How does a small protein hold on to a helical surface where greasy side chains lie among charged ones? The target, a competence protein from Helicobacter, presents methionine, leucine and phenylalanine alongside arginine and glutamate, so a minibinder must cover the former while accommodating the latter. All structures and outcomes here are predictions from modeled complexes, not measurements.

Target sequence: MRLKLQHAPYIANKISIDLGNSQYITLLAPIQNIAQSALECLQENIQKELAIDERVREILEERSDEIEDFGMDERELFRMCKRQVANEQNFYLAWEERCSDISHQILSSLDTHKLIAFEVSETLIKNIIFKAINEYSKIYDKAEEAVIDKLKKYKRKLIYGTEEYEIVFSKLYEEELRKRGLL

Starting binder, 73 residues: MKFSSRNSSIDVEEFLEAVLFVAKLVKIAQSGDLSEEEREEIAEEILKILTKFKGDPEVLEEILEVFESFLRQ

Structure prediction before any mutation:
């Protein structure tokens, strides 16, 4: 399961809706402010992962001749190095821990900025947020898989990384999200 | 006293150095007819690496995965 910057606005909107529909929570601000606070936390987390990935790519590029000479699996080596960099930066890679951490950050932001009020435990509120992140990240991954499958059947072969590929992918992805009621 | 929290891991550059060194040792062991003394010397170097990281079992597992992947080749 993955978090992408392009998905964050939709996840944040769903978090705000789920919090607003909860009988345990009183919104103290317009729902847009709650969504914006959630969005900023999601974006910060995703940007940290992107920076970790870039750090790992730089390190591996510096040793690329050795890696090639030894015939090492670059995918496995990337995974191993990413774990080490994430540990150095106190970043959770395990999905459940990552979602729990993001949910804590979102609740902390909402509480600090006085955007919600609740009389139940923080654990209950964090679980609402956690469920929203987990369920909708899974749905977006499935939508992306469906688009990739459609591209395999496309009337002509599209080359990954080209502008035409990106245009067709974006169009099919938007159509898939509408079909699933996510727009 | 600090223990192996998420800060107990070596930095990524030290980790990569160790992994590449293990890969080098395995390639040497596979590439030629080694005497028993030479095989034992390589085993000692691998044990030094494993001992260096004995406080971090995730790092040890990853180093062992590198070793095993080359044995399958």

Every mutation is in the binder. Each design is made from the running best, initially the starting binder, and its mutations carry forward only if it does better.

Problem: True or false: Glu17 to Asn with Lys24 to Ile is predicted to favor binding.

Solution: False; it is predicted to disfavor binding. In helix 1, Glu17's salt bridge to target Arg63 becomes a hydrogen bond. Ile24 keeps the lysine's contact with target Phe70, but binder Leu20 loses its own. The missing charge pair may matter, though neither mutation is tested alone.

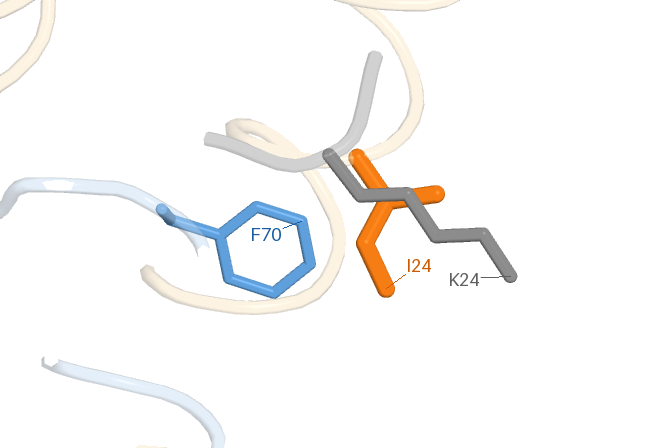
Lys24 to Ile beside target Phe70, with the old side chain gray, the new one orange and the target's residues blue. Only one of the repeated predictions is pictured each time, with dashes for its possible hydrogen bonds; the text follows the consensus of the predictions, so the two can differ.

Problem: What's the likely effect of Val66 to Ile?

Solution: Likely no real change. Val66, in helix 3, rests against target Met80. The longer isoleucine also reaches target Met72, without evident benefit.

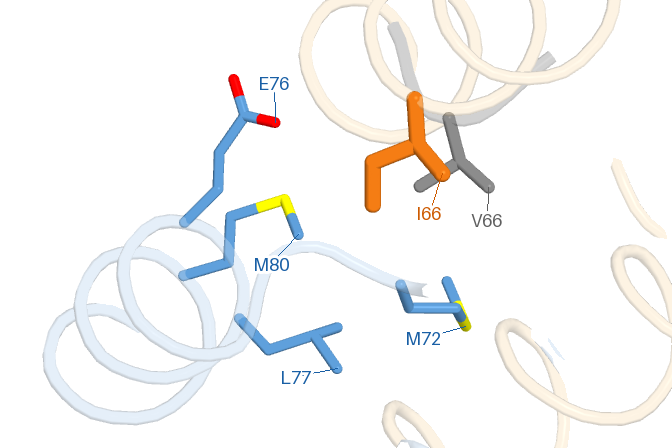
Val66 to Ile near target Met72, Glu76, Leu77 and Met80.

Problem: Is a design with Arg6 to Pro, Glu13 to Gln, Ala23 to Gly and Glu62 to Asp predicted to be better, worse or the same?

Solution: About the same. Loop residue 6 lets go of target Asn90 and Tyr92, residue 13 loses its salt bridge to target Arg55, and Gly23 only grazes target Phe70. Asp62 preserves the bridge to target Arg83. New contacts from binder Glu17, Glu58 and Glu65 may offset the losses.

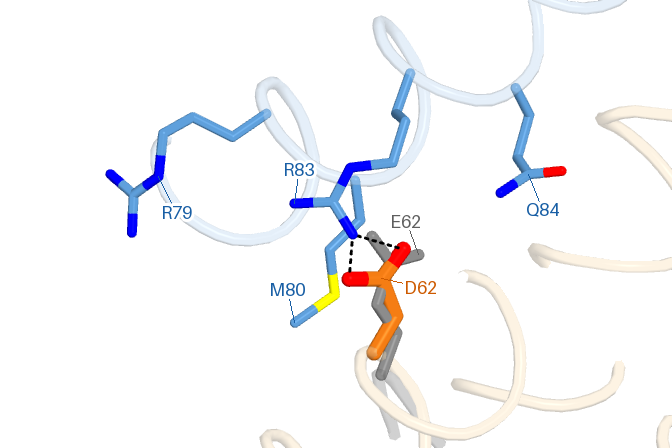
Glu62 to Asp near target Arg79, Met80, Arg83 and Gln84.

Problem: Is the binder expected to bind better with Phe15 to Ala and Glu65 to Ser?

Solution: Yes, and this becomes the running best. Phe15, in helix 1, lies against target Met80, Cys81 and Gln84; alanine keeps only Gln84, while binder Val19 now meets Met80. In helix 3, Ser65 gives up a salt bridge to target Arg79 but hydrogen-bonds to target Glu76, where the glutamate faced a like charge. Less crowding or less repulsion could explain the gain.

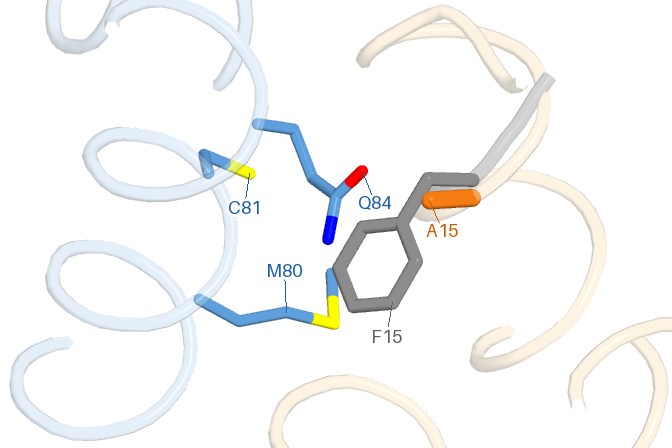
Phe15 to Ala near target Met80, Cys81 and Gln84.

Problem: True or false: on this new running best, Val66 to Ile is predicted to favor binding.

Solution: False; predicted binding is essentially unaffected. Either side chain now only brushes target Met72, so the extra carbon apparently finds little to cover.

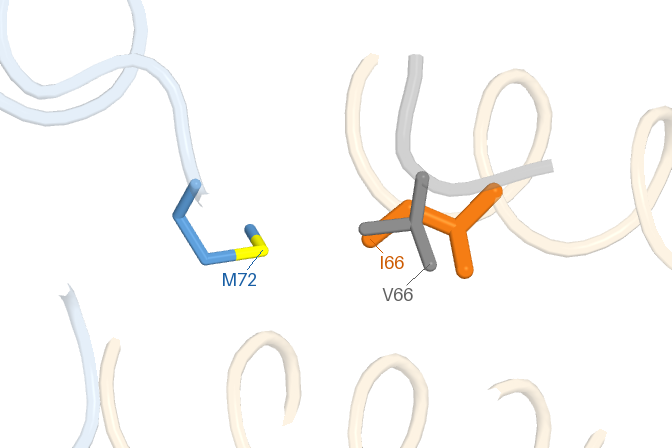
Val66 to Ile beside target Met72.

Problem: What's the likely effect of Lys52 to Arg with Asp56 to Gln?

Solution: Likely no real change. Position 52, in helix 2, has no lasting contact with the target in either form, and loop position 56 only skims target Gln84, charged or not.

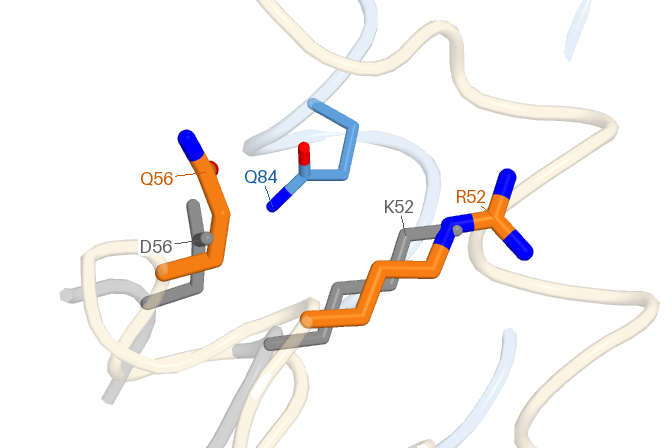
Asp56 to Gln and Lys52 to Arg, with target Gln84.

Problem: Do Ile10 to Val, Asp11 to Pro, Glu62 to Asp and Ser69 to Arg leave predicted binding better, worse or the same?

Solution: Better, and all four carry forward. In the loop before helix 1, Val10 gains a backbone hydrogen bond to target Gln84, while Pro11 removes a negative charge near target Glu88 and may stiffen the chain. Residue 62 trades an unfavorable neighbor, target Glu76, for a salt bridge to target Arg83, which the glutamate lost when Ala15 and Ser65 came in. Arg69 just reaches target Gly71. No single mutation can claim the credit.

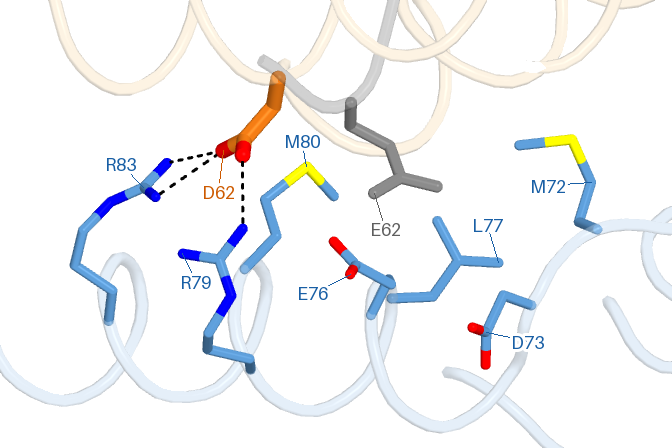
Glu62 to Asp among target residues including Glu76, Arg79, Met80 and Arg83.

Problem: Does modeled binding improve with Met1 to Asn, Phe3 to Asn, Val19 to Ala and Ala43 to Gly?

Solution: No, it is far worse. Positions 1, 3 and 43 have little or no target contact. Ala19 still meets target Met80, but binder Val10 loses its hydrogen bond to target Gln84. A smaller residue 19 may loosen packing, and glycine may weaken helix 2.

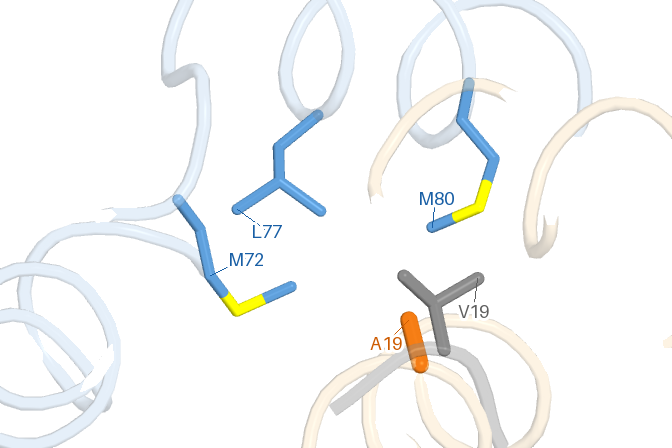
Val19 to Ala near target Met72, Leu77 and Met80.

Problem: True or false: Val19 to Leu with Ala23 to Phe is predicted to favor binding.

Solution: False; it is predicted to disfavor binding strongly. In the running best, these helix 1 residues sit against the target, Val19 at Met80 and Ala23 at Phe70 and Met72. Larger side chains may not fit, but the design has no reliable modeled placement from which to read new contacts.

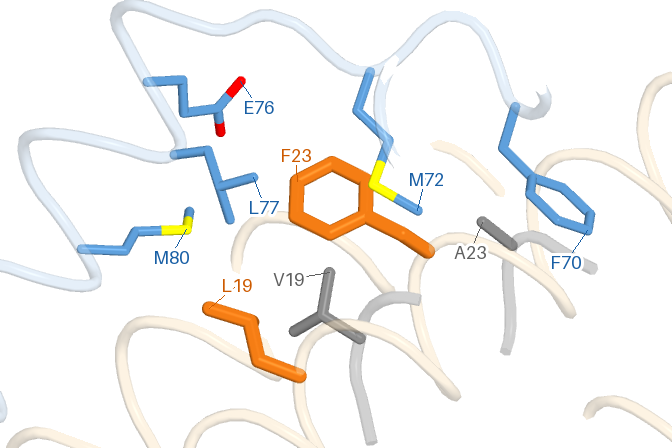
Ala23 to Phe and Val19 to Leu, with target residues including Phe70, Met72 and Met80.

Problem: What's the likely effect of Glu13 to Leu, Glu17 to Tyr, Lys24 to Ile and Val66 to Phe?

Solution: A large predicted loss in binding. The mutations remove the acids that pair with target Arg55 and Arg63, replace the lysine on target Phe70 and add bulk near target Met72. Lost charge pairing is a plausible cause, though where this binder would sit is uncertain.

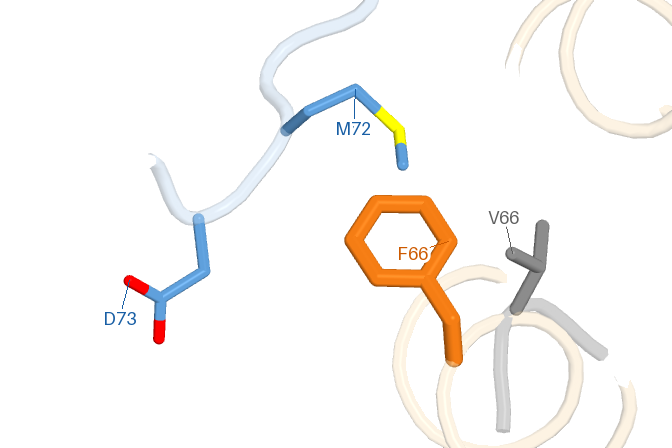
Val66 to Phe near target Met72 and Asp73, with the variant laid onto the earlier design's pose.

Problem: Is a design with Phe3 to Asp and Ser9 to Asn predicted to be better, worse or the same?

Solution: About the same. Both lie in the opening loop. Residue 3 holds no stable target contact before or after, and residue 9 gives up only a faint touch on target Asn87 and Glu88.

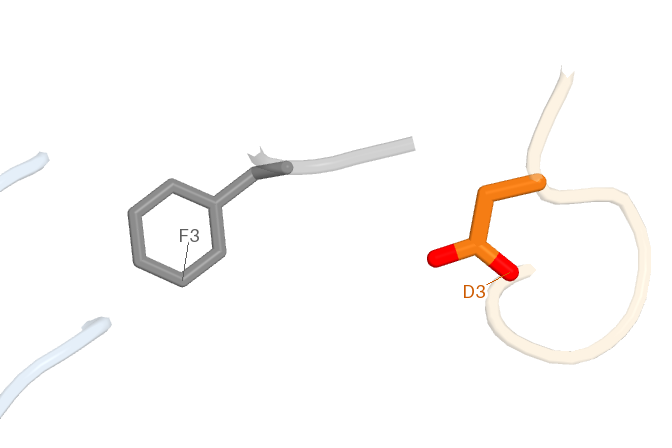
Phe3 to Asp, with the old binder laid onto the new pose and no target residue close enough to draw.

Problem: Is the binder expected to bind better with Pro11 to Ala, Leu16 to Asn, Val59 to Ile and Val66 to Leu?

Solution: No, far worse. Leu16, in helix 1, nestles among target Leu60, Leu77, Met80 and Cys81. The binder shifts, and Asn16 instead meets target Ile59 and Gln84. Ala11 loses touch with the target, Ile59 grazes its Gln84 and Leu66 reaches its Met80, while binder Val12 leaves target Ile59 and Cys81. A polar amide suits a hydrophobic patch poorly, making Asn16 a reasonable but unproven suspect.

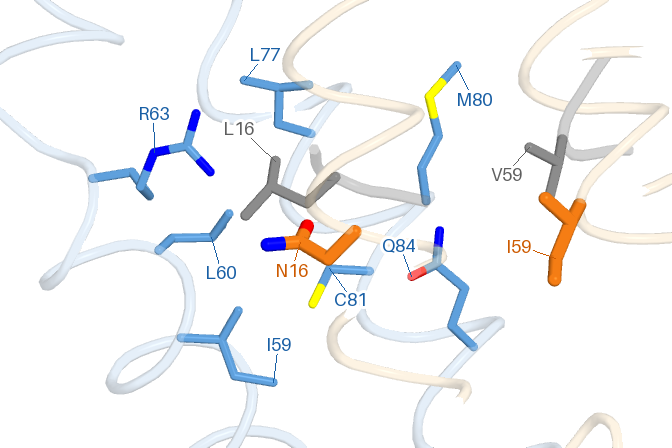
Leu16 to Asn and Val59 to Ile, with target residues including Leu60, Leu77, Met80, Cys81 and Gln84.

Problem: True or false: with Asp62 and Arg69 now in helix 3, Val66 to Ile is predicted to favor binding.

Solution: False; predicted binding stays about the same. A light touch on target Met72 becomes a fuller contact, again without benefit.

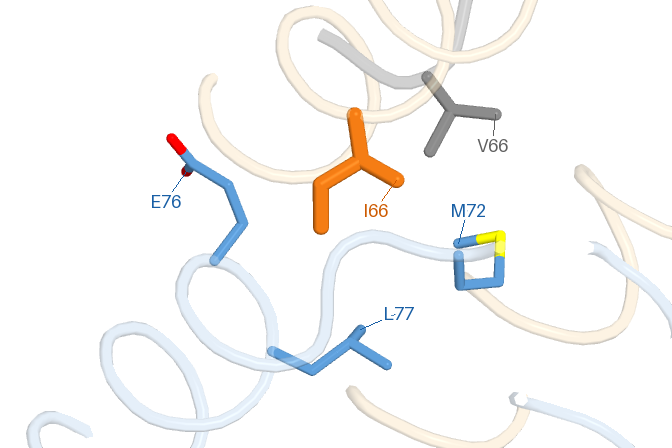
Val66 to Ile near target Met72, Glu76 and Leu77.

Problem: What's the likely effect of Lys24 to Arg?

Solution: Likely no real change. Arginine keeps the contact with target Phe70 and adds a salt bridge to target Glu66. Surface charge pairs compete with water, which may be why this one adds so little.

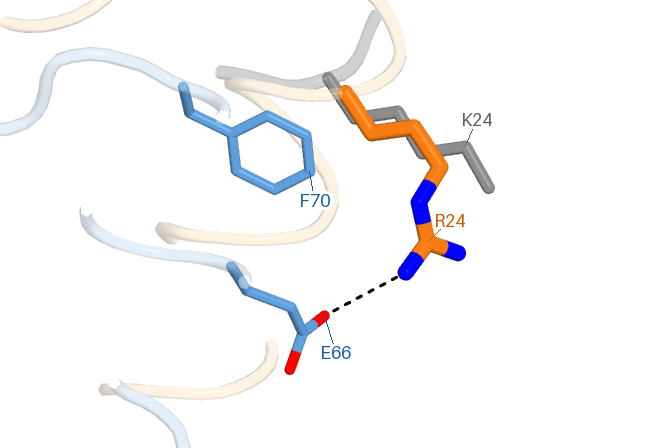
Lys24 to Arg near target Glu66 and Phe70.

Problem: Does Glu58 to Gln leave predicted binding better, worse or the same?

Solution: Worse. Glu58, in helix 3, forms a salt bridge with target Arg83. Glutamine stays against that arginine and makes a backbone hydrogen bond, but cannot pair with its charge. Since the two side chains are similar in size, charge is probably what counts, although binder Ala23 also slips off target Phe70.

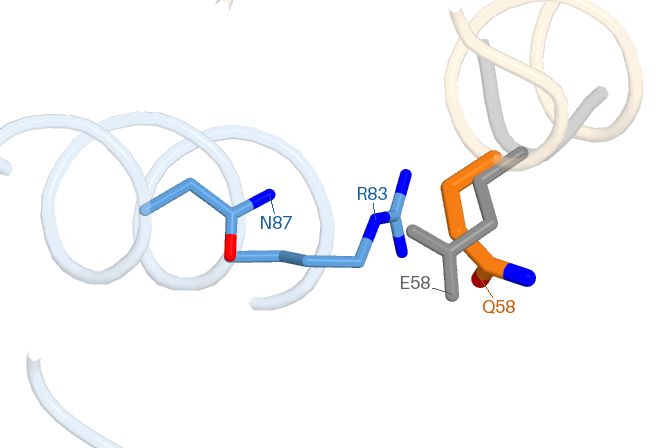
Glu58 to Gln near target Arg83 and Asn87.

Problem: Does modeled binding improve with Val10 to His and Asp56 to His?

Solution: No, it is worse. His10 lacks the backbone hydrogen bond to target Gln84 and only skims target Arg55 and Glu88, while His56 loses a slight contact with Gln84. Binder Glu58 also loses its bridge to target Arg83, so these loop mutations may act partly indirectly.

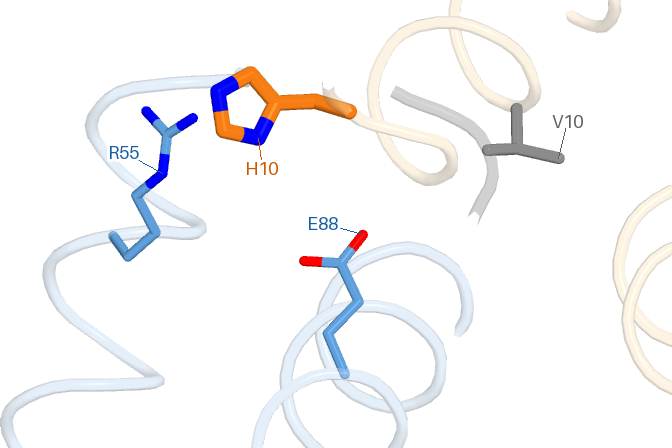
Val10 to His near target Arg55 and Glu88, with the old binder laid onto the new pose.

Problem: True or false: Met1 to Asn with Val19 to Ala is predicted to favor binding.

Solution: False; it is predicted to disfavor binding strongly, even with Phe3 and Ala43 intact. Residue 1 stays off the target, Ala19 still touches target Met80, and binder Ala23 leaves target Phe70. Its place at the interface makes position 19 the likelier cause, but the contacts do not explain so large a loss.

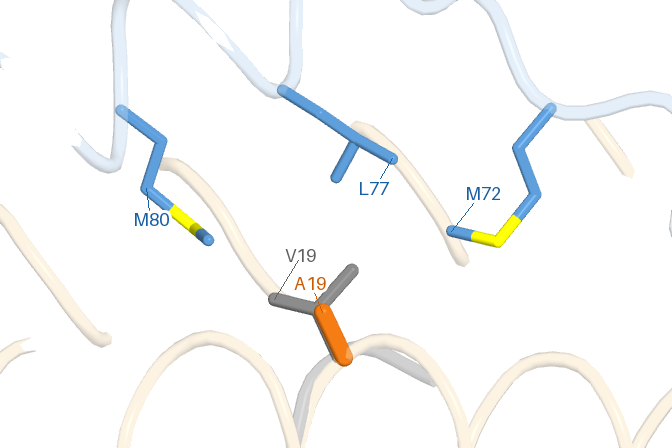
Val19 to Ala beside target Met72, Leu77 and Met80.

Problem: What's the likely effect of Gln30 to Lys?

Solution: A predicted gain in binding, making this the running best. Neither side chain at this helix 1 position keeps contact with the target. Elsewhere, binder Phe3, Ala15 and Leu20 gain target Tyr92, Met80 and Met72 respectively, while Leu20 leaves target Glu66 and Ala23 leaves target Phe70. Longer-range attraction to the target's acidic residues is possible, but no direct contact explains the result.

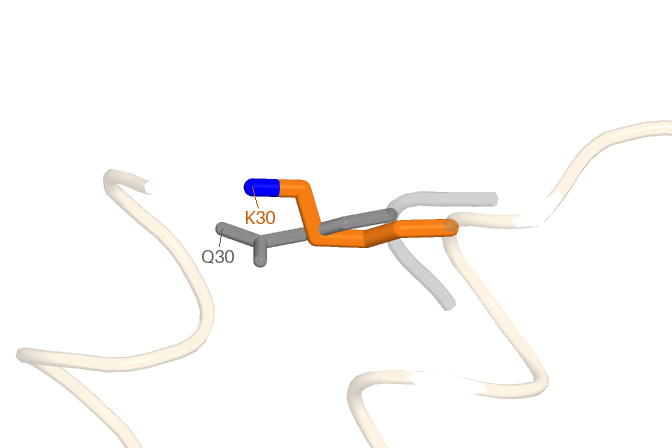
Gln30 to Lys, with no target residue close enough to draw.

This last design is the best overall and is predicted to bind far better than the start. It carries Ile10 to Val, Asp11 to Pro, Phe15 to Ala, Gln30 to Lys, Glu62 to Asp, Glu65 to Ser and Ser69 to Arg.

Final binder: MKFSSRNSSVPVEEALEAVLFVAKLVKIAKSGDLSEEEREEIAEEILKILTKFKGDPEVLEDILSVFERFLRQ

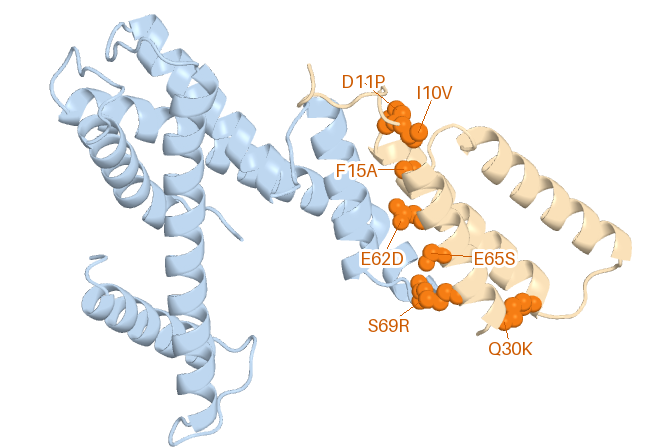
The whole final complex, with the target pale blue, the binder pale orange and side chains that differ from the start as orange spheres.

What does this target want from a binder? The predictions favor a hydrophobic stripe along helix 1. In the confidently modeled final complex, Val12 covers target Ile59, Cys81 and Val85; Leu16 sits among target Leu60, Leu77, Met80 and Cys81; Ala15 and Val19 meet target Met80; and Leu20 and Ala23 meet target Met72. Binder Lys24 and Lys27 lie against target Phe70, with arginine serving equally at 24. From helix 3, Val66 and the binder's own Phe70 help cover target Met72, and isoleucine at 66 adds nothing.

Around that stripe, the predictions favor acids facing the target's arginines: Glu13 at Arg55, Glu17 at Arg63, Asp62 at Arg79 and Arg83, and Glu58, the one tested alone, at Arg83. They also favor Lys30 and, as parts of combined changes, Val10, Pro11, a small residue at 15 and a neutral one at 65. They argue against neutralizing Glu58. With less certainty, because the mutations come in groups, they also argue against a polar residue at 16, removing the acid at 17, shrinking Val19, enlarging 19 and 23 together, and histidines at 10 and 56.